Antibody variants against the Moabitevirus capsid maturation protease

The target is the capsid maturation protease of Moabitevirus: MSEHSRVVNEDGTITIFVSKLGVPSKIDGRIYNASEEVIDKFTKDNIGKVVGTFGHPDMTGFVDVADYFKRLEAKDLFNSIGILVDANLKVDEPYLVIEPSKRLKKMVDDNVPFGLGIRAIVIAHSLESNNVLTIEKLIGYDVVTK

The starting antibody Fv, numbered sequentially along each chain: VH: QVQLQESGPGLVKPSETLSLTCTVSGFSLSGFGNHWVRQAPGKGLEWLGVIYNSGLTIYNTPFTSRLTISVDTSKNQFSLKLSSVTAADTAVYYCARQYYGALDHWGQGTLVTVSS VL: EIVLTQSPDFQSVTPKEKVTITCRASQSVVDYLHWYQQKPDQSPKLLIKHADELESGIPSRFSGSGSGTDFTLTINSLEAEDAATYYCQQGLEYPFTFGQGTKLEIK

All structures and binding outcomes here are computational predictions, and none has been measured.

What does light-chain D31W do to the parent, meaning the best design so far? Light-chain Asp31 rests against target Lys102 and hydrogen-bonds to its backbone. With tryptophan, predicted affinity is far lower. No reliable binding arrangement emerges, perhaps because the bulky ring fits poorly and cannot accept a hydrogen bond as the carboxylate does.

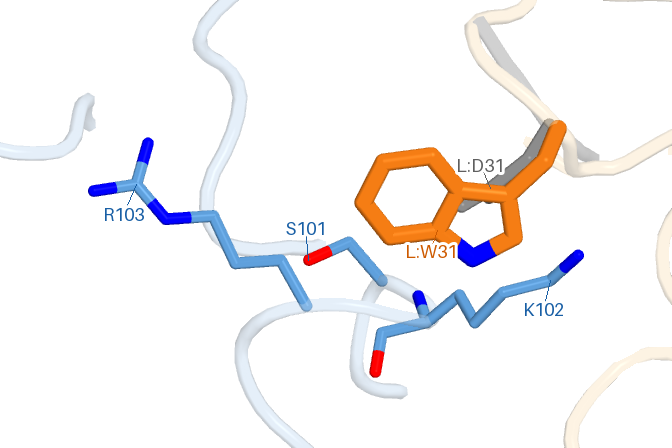
Light-chain D31W overlaid on the parent's pose, with the old side chain in gray, the new one in orange and target Ser101, Lys102 and Arg103 in blue. The close-ups each come from a single predicted structure, whose polar contacts are dashed; the description keeps to bonds found in a majority of the models.

How does heavy-chain G31E fare? The glycine only grazes target Glu10 and Asp11. Predicted affinity is about the same, so the parent stays. The new glutamate lies against target Glu10, where repulsion between like charges may offset the added contact. Heavy-chain Tyr99 also reaches that residue, while light-chain Val30 loses touch with target Phe78.

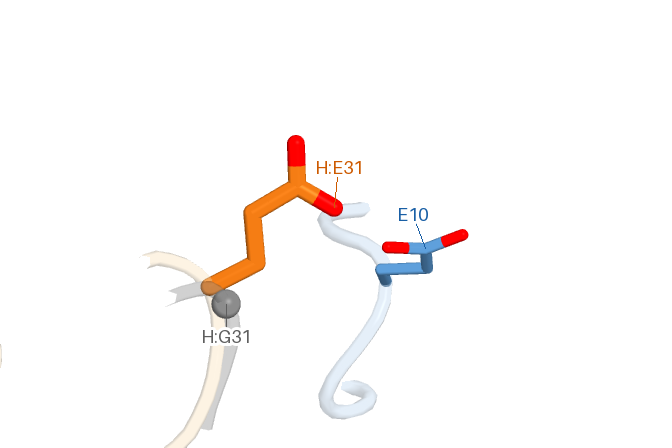
Heavy-chain G31E beside target Glu10.

What happens when heavy-chain F32Y adds a hydroxyl? The phenylalanine ring sits against target Glu10 and Asp11. The variant is a far poorer predicted binder. It cannot be placed on the target with confidence, so the cause is uncertain, but the site may lack room or a suitable partner for the hydroxyl.

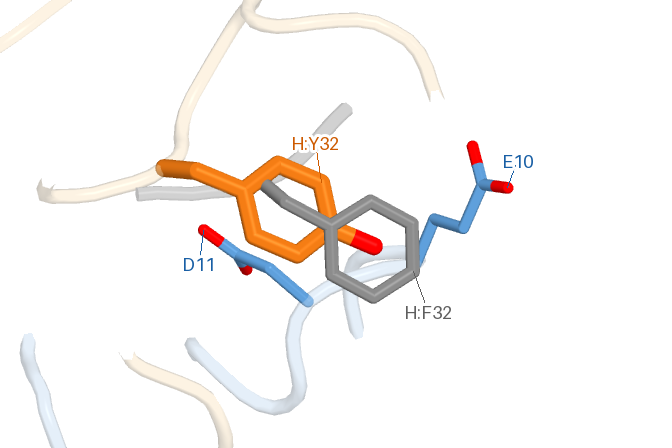
Heavy-chain F32Y with target Glu10 and Asp11.

What about heavy-chain F32M? This mutation replaces the same ring, lying on target Glu10 and Asp11, with a flexible nonpolar chain. It comes out far behind in the prediction, with no dependable model of the complex. Together with the tyrosine result, this suggests that the position needs both the flat shape and the nonpolar tip of phenylalanine, which is retained.

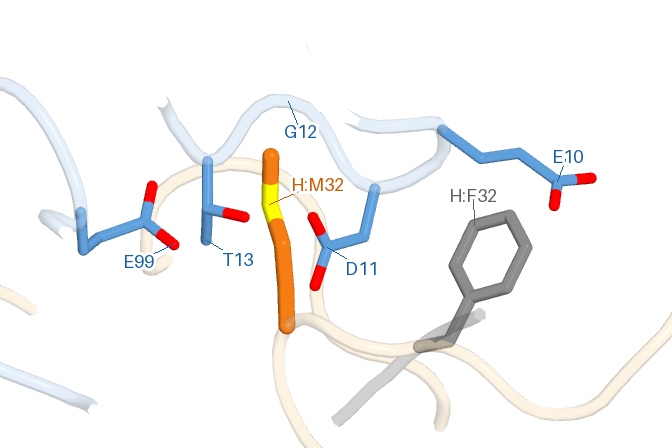
Heavy-chain F32M overlaid on the parent's pose, near target Glu10, Asp11, Gly12, Thr13 and Glu99.

What follows from heavy-chain Y100G? Heavy-chain Tyr100 leans on target Pro100 and Lys105, and its backbone hydrogen-bonds to that of target Asp11. Predicted affinity is much lower, and the mutation is dropped. The variant has no well-defined placement. Glycine could still form the backbone bond, so lost ring packing or a floppier loop is the likelier cause.

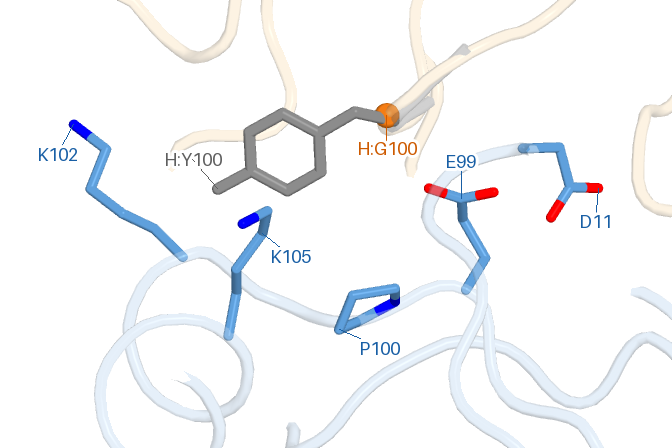
Heavy-chain Y100G overlaid on the parent's pose, with target residues including Asp11, Pro100 and Lys105.

What is the effect of removing a hydroxyl with light-chain Y32F? The tyrosine lies against target Ile83, Pro100 and Ser101 and hydrogen-bonds to the target backbone at Glu99, Pro100 and Ser101. The variant is a better predicted binder and becomes the parent. Phenylalanine keeps the packing without the hydrogen bonds. Burying a hydroxyl means stripping away its water, and these bonds may not have repaid that cost.

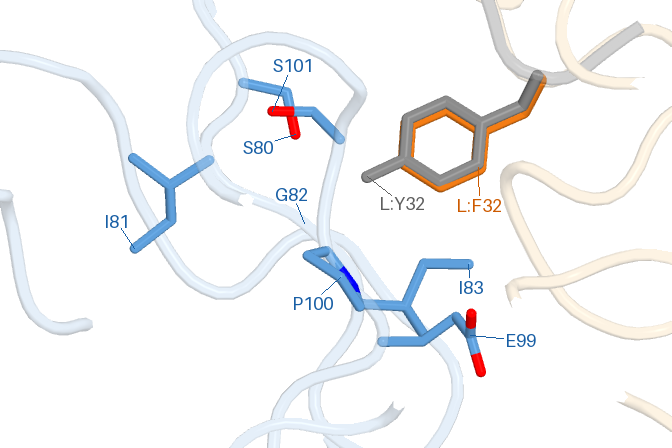
Light-chain Y32F among target residues including Ile83, Glu99, Pro100 and Ser101.

How does heavy-chain G31D compare with this parent? The glycine being replaced makes only faint contact with target Glu10 and Asp11. Aspartate comes out far behind in the prediction and is not kept. No trustworthy complex is available to explain it. Since glutamate is tolerated here, charge alone is not the answer; the shorter aspartate may be less able to turn its charge away from the target's acids.

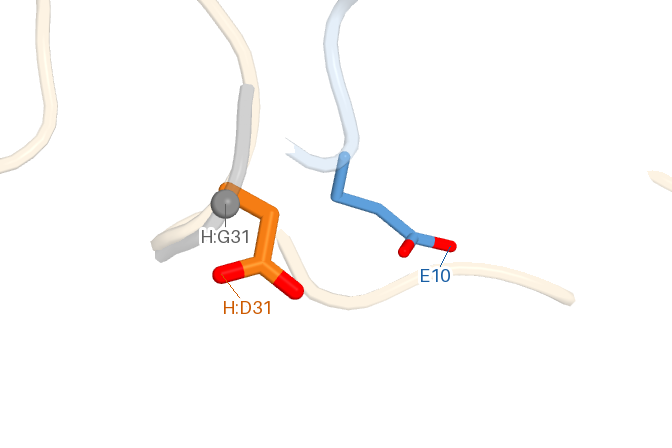
Heavy-chain G31D next to target Glu10.

What does light-chain S28K change? The serine touches target Leu77 and Phe78. Predicted affinity is essentially unchanged, and serine stays. Lysine meets the same nonpolar residues, which presumably offer its positive charge nothing to pair with.

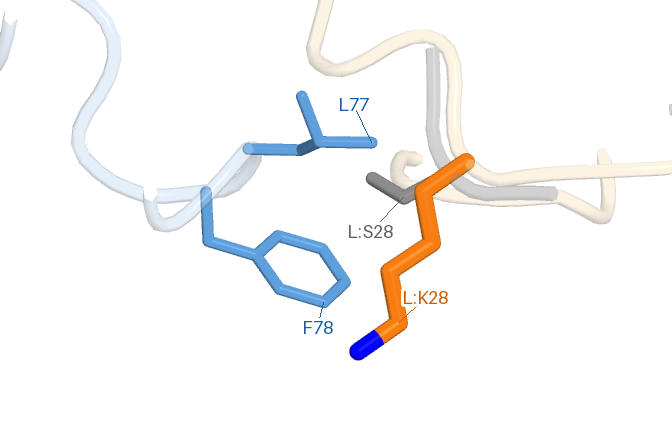
Light-chain S28K with target Leu77 and Phe78.

Where does heavy-chain N53R lead? The asparagine has no consistent contact with the target. Predicted affinity is higher, and the mutation is carried forward. Arginine just brushes target Asn9, Asp11 and Thr13, while heavy-chain Tyr99 loses its contact with target Gly12. These contacts do not explain the gain, although a positive charge near this acidic stretch could help from a distance.

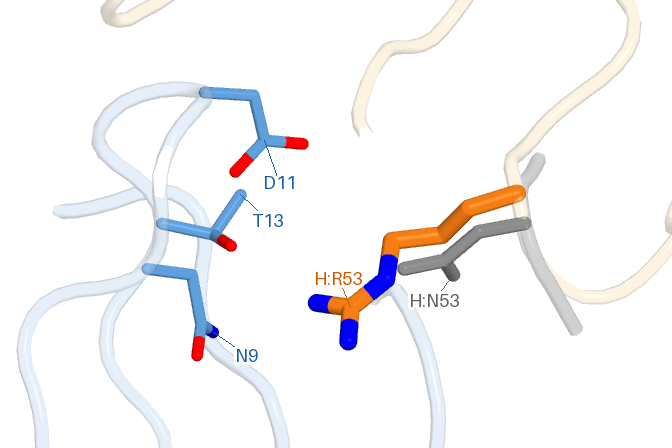
Heavy-chain N53R near target Asn9, Asp11 and Thr13.

What comes of heavy-chain G33R? This glycine scarcely reaches target Asp11. The variant comes out far ahead in the prediction and becomes the parent. Arginine forms salt bridges with target Asp11 and Glu99 and rests on target Val85. Heavy-chain Tyr52 now reaches target Ile47, and heavy-chain Tyr99 meets target Glu10 and Gly12. Meanwhile, heavy-chain Gln98 loses a hydrogen bond to target Glu99, and light-chain Leu92 leaves target Val50. The gain could come from pairing charges, from filling the space glycine leaves empty, or from both.

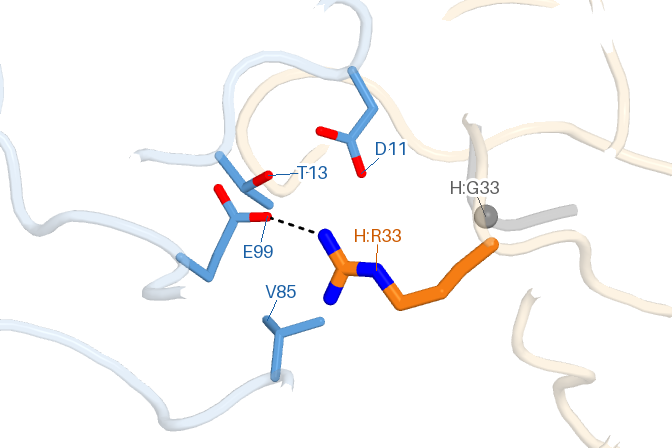
Heavy-chain G33R with target Asp11, Thr13, Val85 and Glu99.

How does the design respond to light-chain E93N? The glutamate makes a glancing contact with target Gly48. The variant is level with the parent in the prediction and is not adopted. Asparagine finds no lasting partner on the target, suggesting that this peripheral position contributes little with either residue.

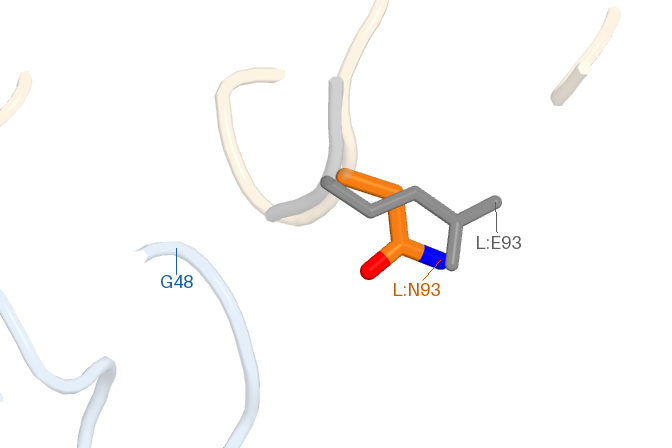
Light-chain E93N near target Gly48.

What happens with heavy-chain R33I? The arginine pairs with target Asp11 and Glu99 and lies against target Val85. Predicted affinity is about the same, and the parent keeps arginine. Isoleucine gives up the salt bridges but holds the contact with target Val85. Heavy-chain Gln98 regains its hydrogen bond to target Glu99, and light-chain His50 gains a backbone hydrogen bond to target Lys102. Filling the space beside the valine may therefore matter more than charge, though these hydrogen bonds could also be compensating.

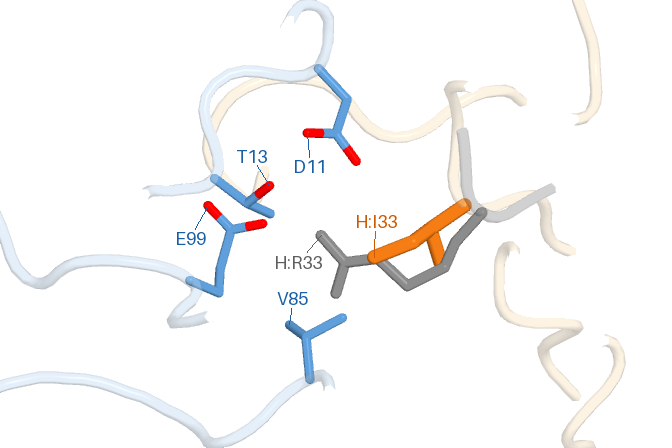
Heavy-chain R33I with target Asp11, Thr13, Val85 and Glu99.

What does lengthening an acid with light-chain D31E do? In the parent, the aspartate touches target Ser101 and Lys102 and hydrogen-bonds to the lysine's backbone. The variant is a comparable predicted binder, so aspartate remains. Glutamate preserves these contacts, and light-chain His50 gains a backbone hydrogen bond to target Lys102. However, light-chain Ser28 loses target Leu77 and Phe78, and light-chain Phe32 loses target Pro100. Set beside the tryptophan result, this suggests that a carboxylate suits the site at either length.

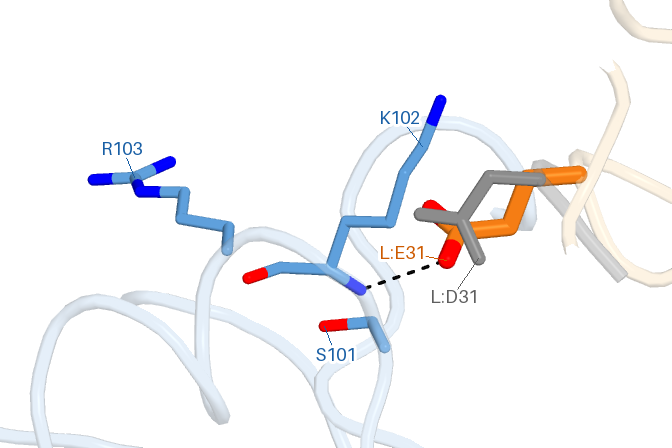
Light-chain D31E with target Ser101, Lys102 and Arg103.

How does light-chain F32L turn out? The ring lies across target Ile83, Glu99, Pro100 and Ser101. Predicted affinity hardly moves, and phenylalanine is kept. Leucine has no persistent contact with the target. Light-chain Asp31 also loses its contact with target Ser101 and its hydrogen bond to target Lys102, and light-chain Ser28 leaves target Leu77, while light-chain His50 gains a backbone hydrogen bond to target Lys102. The contacts do not explain why so much can be lost at so little cost.

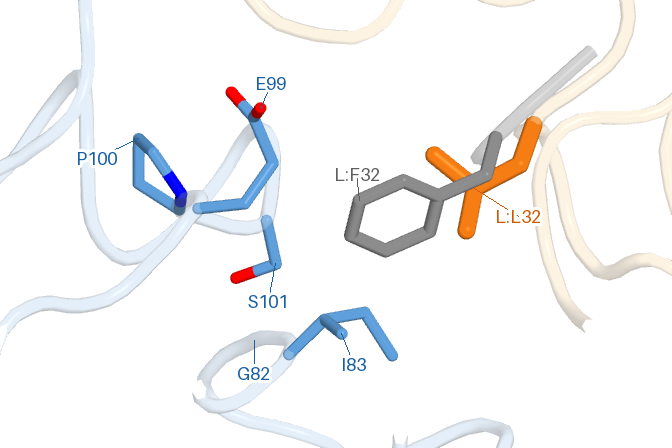
Light-chain F32L with target Gly82, Ile83, Glu99, Pro100 and Ser101.

The best design overall combines heavy-chain G33R+N53R with light-chain Y32F. It is a far better predicted binder than the start, and its interface is modelled with confidence.

Its sequence is: VH: QVQLQESGPGLVKPSETLSLTCTVSGFSLSGFRNHWVRQAPGKGLEWLGVIYRSGLTIYNTPFTSRLTISVDTSKNQFSLKLSSVTAADTAVYYCARQYYGALDHWGQGTLVTVSS VL: EIVLTQSPDFQSVTPKEKVTITCRASQSVVDFLHWYQQKPDQSPKLLIKHADELESGIPSRFSGSGSGTDFTLTINSLEAEDAATYYCQQGLEYPFTFGQGTKLEIK

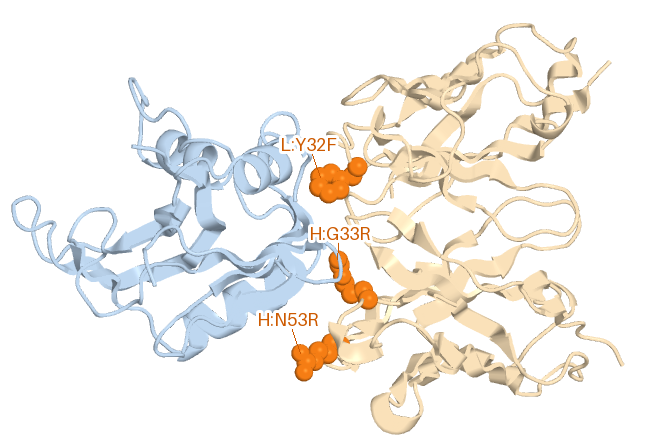
The whole final complex, with the target in pale blue, the binder in pale orange and the side chains that differ from the start as orange spheres.

What does this target want from a binder? On the heavy chain, the predictions favor phenylalanine at position 32 against target Glu10 and Asp11, and tyrosine at 100 against target Pro100 and Lys105. Heavy-chain position 33 does best with a side chain that reaches target Val85, with arginine and isoleucine serving about equally. Arginine is also favored over asparagine at heavy-chain 53, near target Asp11.

On the light chain, the predictions favor aspartate or glutamate at position 31, beside the backbone of target Lys102, and a nonpolar residue, phenylalanine or leucine, at light-chain 32. The mutations tried at light-chain 28 and 93 make little difference.

The predictions strongly disfavor tryptophan at light-chain 31 and, on the heavy chain, aspartate at 31, tyrosine or methionine at 32 and glycine at 100. Overall, they appear to reward a good side-chain fit more consistently than extra hydrogen bonds or salt bridges.